# A minibinder against the catalytic subunit of molybdopterin synthase

Our target was the catalytic subunit of a bacterial molybdopterin synthase: MVIVSKDPIDPATMFEKIEKSRGGSVLLHYAVVKQKVGSSVSEGIHFERVGDMEGELSAISSDMKRQWDIEDVLLVRRTGTLELGDIISLVAVSSPSSKDAFEACRHGLERLKGMKTITKAERFL

We started from this 70-residue minibinder: DDLELLAEEEDGNITISVFRSPDGKFIIIKAYLDGDEESYEFEFVVAVGDASFDLDDLIDLAWDFMRKLQ

The predicted pose of the binder on its target:
Amino acid sequence: MVIVSKDPIDPATMFEKIEKSRGGSVLLHYAVVKQKVGSSVSEGIHFERVGDMEGELSAISSDMKRQWDIEDVLLVRRTGTLELGDIISLVAVSSPSSKDAFEACRHGLERLKGMKTITKAERFL
Amino acid sequence: DDLELLAEEEDGNITISVFRSPDGKFIIIKAYLDGDEESYEFEFVVAVGDASFDLDDLIDLAWDFMRKLQ
Repeated sequence: MVIVSKDPIDPATMFEKIEKSRGGSVLLHYAVVKQKVGSSVSEGIHFERVGDMEGELSAISSDMKRQWDIEDVLLVRRTGTLELGDIISLVAVSSPSSKDAFEACRHGLERLKGMKTITKAERFL
Repeated sequence: DDLELLAEEEDGNITISVFRSPDGKFIIIKAYLDGDEESYEFEFVVAVGDASFDLDDLIDLAWDFMRKLQ
């Protein structure tokens, strides 16, 4: 499942969405907005859609399921104006293999950071 | 807090904590990386009764994952 959200991401509800009925391991990873030391510019971040984000996220999800022994993948990417402490992205993976869960999650996170269908702009404060 | 803390390890700006659920059915590994622009958190949940695992191996996987984020 892939989600592009204009609203704040809630990790608790995302854990419930991932299929994990076969047992094994569930890994959730999220990146959080943090204020840079000595900079007010990083207090507001804006992410704007510039293409088919759902298509790009779906391709990432398919690659993860193809390369590793994965039961389910959930990718969530936040758009709009983010405040300090807001979640930028979330990668959730369920797998019977703990090693595969960690490797797939790392791959998904790197791909989300490199997305081409979304652009970062600093919020004017 | 319902979780039983089993272990906690810290190195630099990475903290890894290991918990057992109140019903004893799950091991939860939580990790935190205090980065420059973003912090990274993860939660790894494994069912104790469903699979044989070595906790030290899982902790090593968590360390490897977090160190590669830097």

Let me walk you around the site. The binder's fourth strand ran antiparallel to a target strand, with binder S39, E41, E43 and V45 making backbone hydrogen bonds to target V32, Y30, L28 and V26. The binder loop leading into that strand met target K34 and K36. Alongside, the binder's first helix rested against a target helix bearing F102 and R106.

All the structures and binding effects here were computed estimates, and it would take experiments to confirm them. Each round applied its mutations to the best design so far, which I'll call the incumbent.

## The helix end and the paired strand

Round 1 suggested that if K68W were made, binding would probably improve. Near the end of the binder's helix, the lysine had touched only target R106. The tryptophan kept that contact and also reached target L109 and E110, so its broad ring plausibly helped by covering more of the target helix. This design became the incumbent.

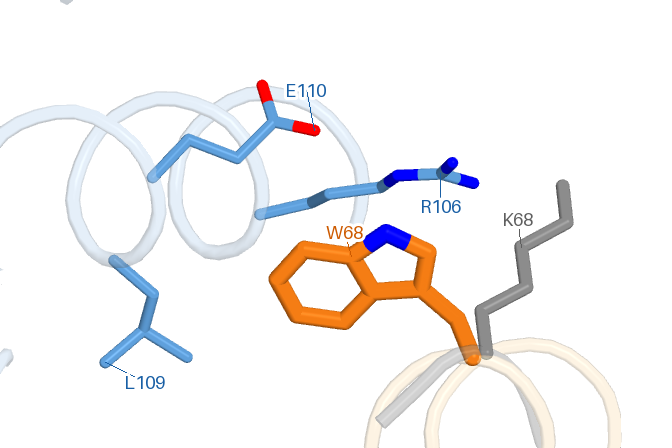
K68W, with the old side chain in gray, the new one in orange, and target R106, L109 and E110 in blue. Each close-up shows one of several predicted models, with close polar atoms joined by dashes; a bond that most other predictions lack is treated as absent in the text.

Introduced in round 2, E37W was a neutral change for predicted binding. In the incumbent, this loop glutamate only grazed target K34 and K36. Tryptophan made a backbone hydrogen bond with K34 and lay against target I45, I88 and K120. Why those added contacts brought no gain was unclear, and the incumbent stayed.

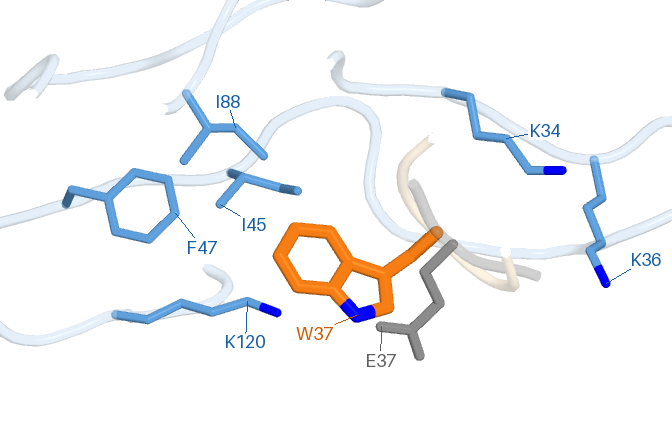
E37W among target K34, K36, I45, I88 and K120.

Let's talk about round 3 and E43A, which didn't change modelled binding. Glutamate and alanine made the same backbone hydrogen bond with target L28, suggesting that this strand position worked through its main chain. The mutation was not kept.

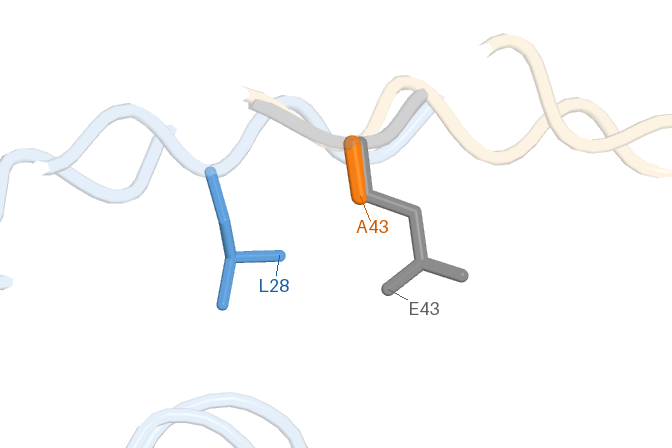
E43A beside target L28.

The computed verdict on F42Y, in round 4, was that binding worsened. On the binder's strand, phenylalanine had rested against target L27 and H29. Tyrosine touched H29 and A31 instead, and binder G35 lost its backbone hydrogen bond to target K34. A hydroxyl is costly to bury without a partner, and accommodating it may have shifted the binder. F42 stayed.

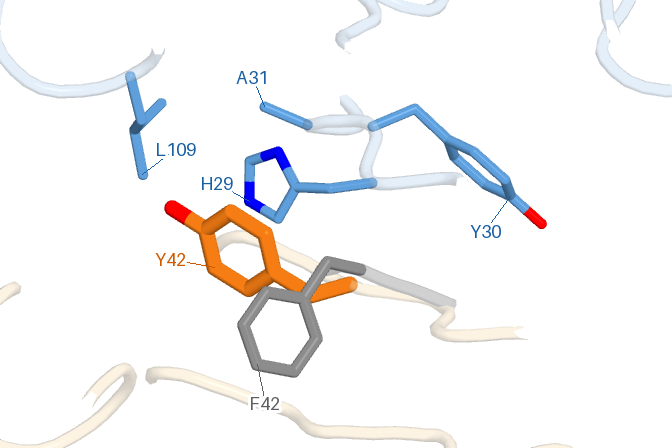
F42Y with target H29, Y30, A31 and L109, the old binder laid onto the new pose.

Adding S39E/W68Y in round 5 was expected to make binding weaker. Binder position 39 lost its backbone hydrogen bond with target V32, leaving only glancing contact with V32 and K34. On the helix, tyrosine still touched target R106 and E110 and gained a hydrogen bond to E110, but it no longer reached L109. Either loss could have mattered, and both mutations were dropped.

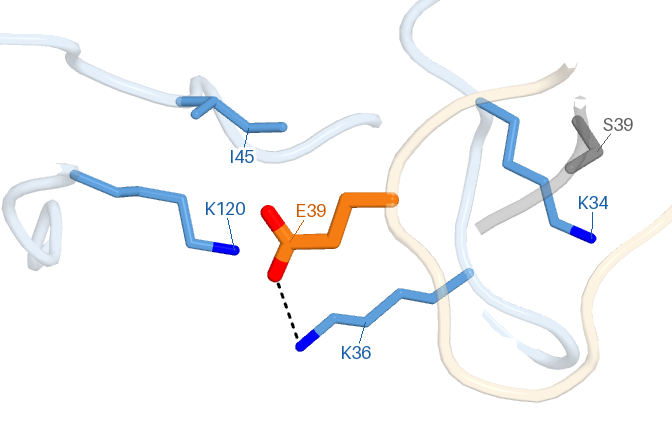
S39E with target K34, K36, I45 and K120, the old binder laid onto the new pose.

After E41S in round 6, predicted binding remained comparable. Serine preserved both the backbone pairing and the packing with target Y30, giving up only the glutamate's additional hydrogen bond to that residue. That bond was apparently worth little, and the incumbent was unchanged.

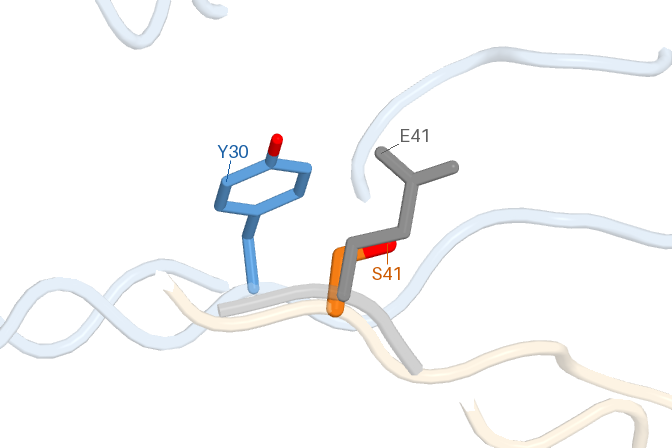
E41S next to target Y30.

Round 7 indicated that if A47L were made, binding would probably be unaffected. At the far end of the binder's strand, leucine retained alanine's backbone hydrogen bond with target G24 and added contact with target G23. A glycine offers a large side chain little to grip, which may be why nothing was gained. The leucine was not kept.

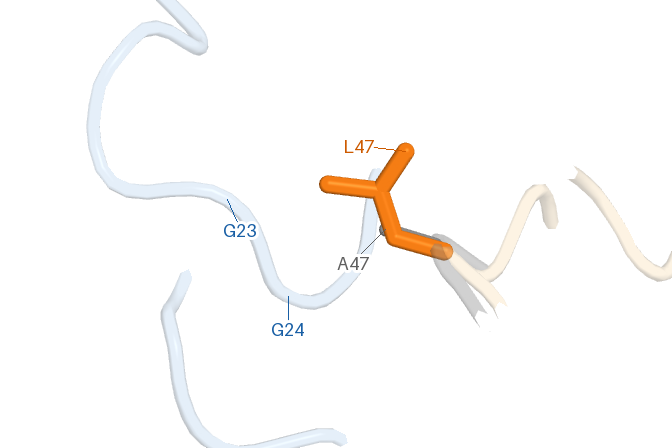
A47L near target G23 and G24.

## The helix face, the loop and the start of the strand

Introduced in round 8, L61D/F65N was a setback for computed binding. Binder L61 had nestled against target S98, K99 and F102, and binder F65 against target H29, F102, C105 and R106. Each replacement packed only against F102, although the asparagine also hydrogen-bonded to H29. Small polar groups probably covered this largely nonpolar patch poorly, but we couldn't divide the blame between them. The incumbent held.

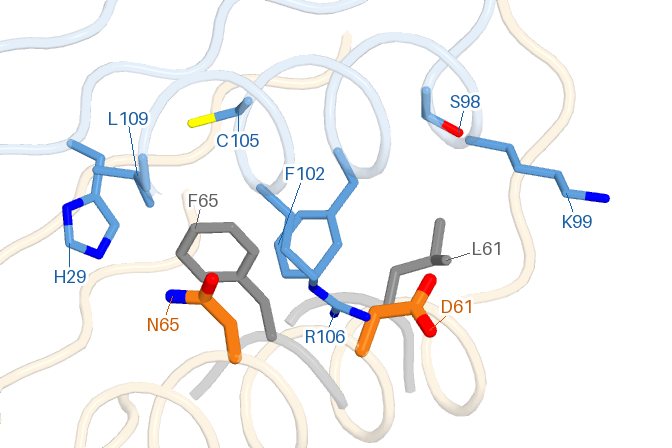
L61D/F65N facing target H29, S98, K99, F102, C105 and R106.

Now consider round 9 and W68D, which hurt predicted binding. Aspartate formed a salt bridge with target R106 but surrendered the tryptophan's contacts with target L109 and E110. Exposed charge pairs compete with water, and this one seemed a poor trade for the ring's coverage. W68 stayed.

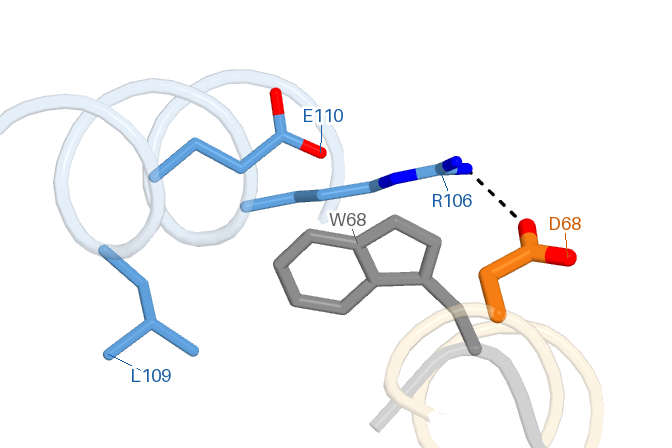
W68D with target R106, L109 and E110.

The modelled verdict on E38R/S39I, in round 10, was that binding held steady. At the start of the binder's strand, arginine touched target I88 as glutamate had. Isoleucine kept the backbone bond with target V32, unlike the glutamate of round 5, and added contact with target K34. Binder L69 also settled against target H29. These additions brought no evident benefit, and neither mutation was carried forward.

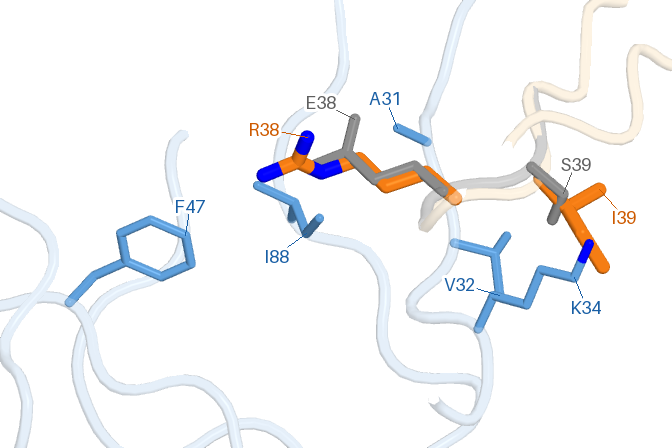
E38R/S39I near target A31, V32, K34 and I88.

Adding L69I in round 11 was predicted to weaken binding. This leucine, at the end of the binder's helix, had only brushed target H29 and L109, whereas isoleucine packed against both, so the contacts did not explain the result. Isoleucine branches close to the backbone and generally suits helices less well, which was one possible cause. The incumbent kept its leucine.

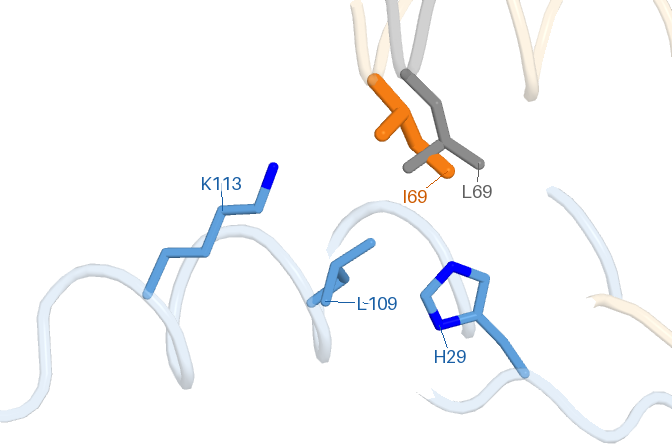
L69I beside target H29, L109 and K113.

After E37F/Y40T in round 12, computed binding stayed about the same. Phenylalanine turned the binder loop's light touch on target K36 into packing. On the strand, threonine kept tyrosine's contact with target H29 but lost that with A31. Both mutations may have been harmless, or their effects may have cancelled. Neither was retained.

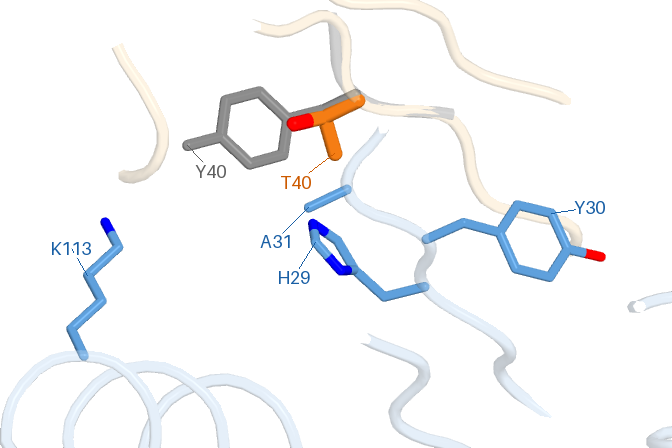
Y40T with target H29, Y30, A31 and K113.

Round 13 suggested that if D36F/A62L were made, binding would probably be compromised. Binder loop position 36 hardly met the target with either side chain, and helix position 62 touched target F102 before and after. The losses lay nearby: binder L61 left target S98, and binder F65 left target H29 and C105. The bulkier leucine may have wedged the helices apart, though it was never tested alone. The pair was discarded.

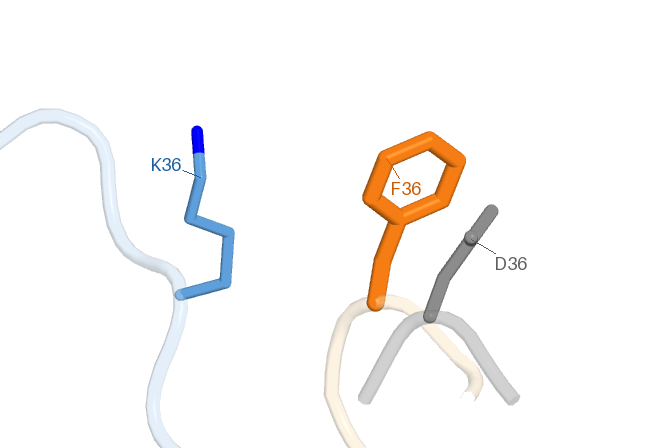
D36F near target K36.

Introduced in round 14, E37L/F65M set modelled binding back. In the binder's loop, leucine merely skimmed target K36, much as glutamate had. On the helix, methionine held on to target F102 but lost phenylalanine's contacts with target H29, C105 and R106. Since position 37 had tolerated other substitutions, the missing ring was the likelier cause, though that remained an inference. The incumbent stood.

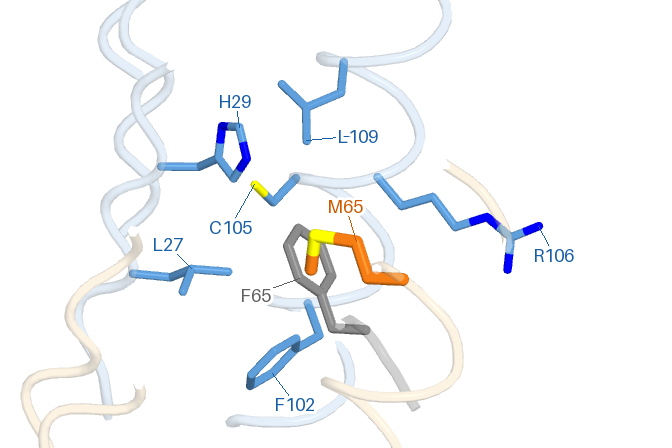
F65M facing target H29, F102, C105 and R106.

## Along the strand and across to the helix

Let's talk about round 15 and A47P, which helped predicted binding by a large margin. Proline has no amide hydrogen to donate, and alanine's backbone bond with target G24 disappeared. In its place, the ring packed against target G24 and S25. Binder F44 also gained contact with target V26, and binder L69 with target H29.

Leucine had achieved nothing here, so added bulk seemed an unlikely explanation. More plausibly, proline's compact shape and restricted backbone seated the end of the strand better. This design, carrying A47P/K68W, became the incumbent.

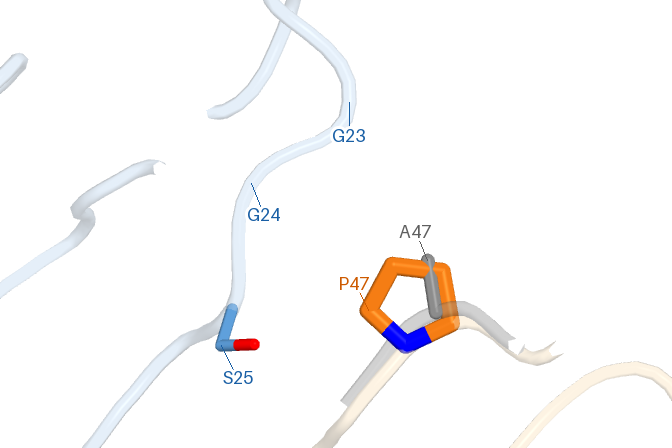
A47P beside target G23, G24 and S25.

The computed verdict on E41R, in round 16, was that binding worsened. Arginine kept the backbone pairing and packing with target Y30 but lost the additional hydrogen bond. Serine had lost that same bond without penalty in the earlier incumbent, so the contacts alone gave no answer. Arginine's size, or its positive charge on a target rich in lysines around this site, may have been responsible. E41 stayed.

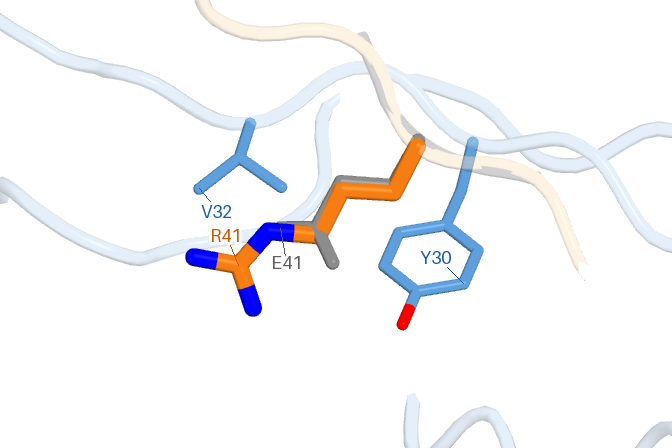
E41R with target Y30 and V32.

Adding E38V/F65H in round 17 was expected to make binding tighter. Valine, a nonpolar residue well suited to strands, kept the contact with target I88 and added target A31. Histidine still packed against target H29 and F102 and gained a hydrogen bond to H29, while giving up target C105, R106 and L109. Elsewhere, binder Y40 gained contact with target H29, and binder E41 picked up target V32 while losing its additional hydrogen bond to Y30.

Unlike the asparagine and methionine tried at binder position 65, histidine offered a flat aromatic ring along with a polar group, which may have suited the neighbouring histidine and phenylalanine of the target. Neither mutation was tested alone, however, so the credit belonged to the pair. Both were kept.

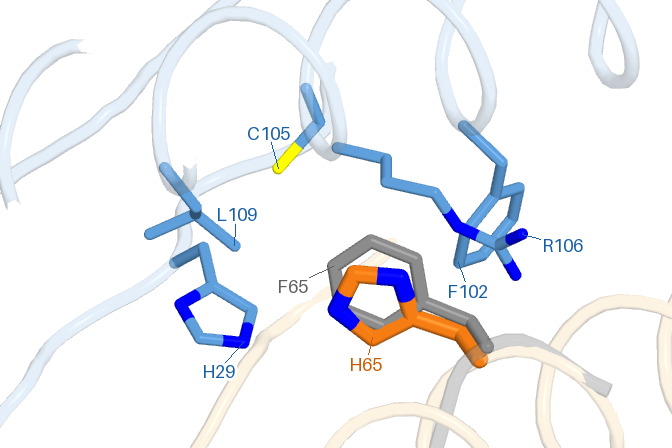
F65H facing target H29, F102, C105, R106 and L109.

## The interface as a whole

The best design carried E38V/A47P/F65H/K68W and was predicted to bind far better than the start, with a confidently modelled interface. Here is its sequence: DDLELLAEEEDGNITISVFRSPDGKFIIIKAYLDGDEVSYEFEFVVPVGDASFDLDDLIDLAWDHMRWLQ

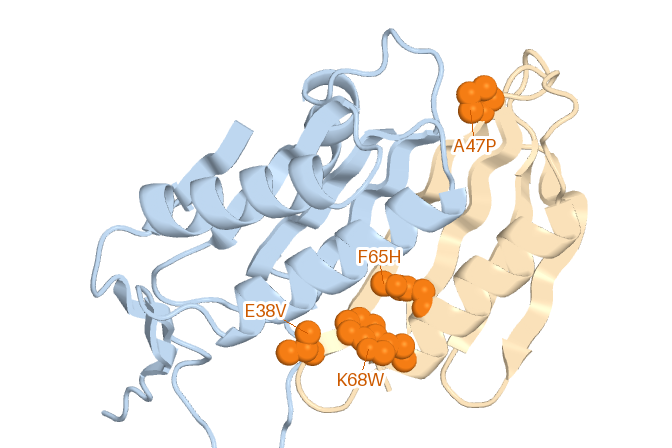
The whole final complex, with the target in pale blue, the binder in pale orange and the side chains that differ from the start as orange spheres.

So what did this target want? The predictions favored a binder strand paired with target V26 through V32, using the backbone at binder positions 39, 41, 43 and 45. They preferred phenylalanine at binder position 42, against target L27 and H29, and the largest single gain came from proline at 47, against target G24 and S25. Binder F44 also packed broadly, though it was never varied.

On the binder's helix, they favored tryptophan at 68, spanning target R106, L109 and E110, and leucine over isoleucine at 69. The better designs also had leucine at 61, a small alanine at 62 and an aromatic ring at 65, all around target F102, though that evidence came from paired mutations. Histidine at 65 did best in company with valine at 38.

Binder positions 37 and 43 appeared tolerant. The predictions argued against tyrosine at 42, arginine at 41 and aspartate at 68, and more tentatively against glutamate at 39, bulk at 62, methionine at 65 and small polar residues at 61 and 65. Overall, they favored keeping the central strand pairing intact and covering the target's surface with well-fitting rings.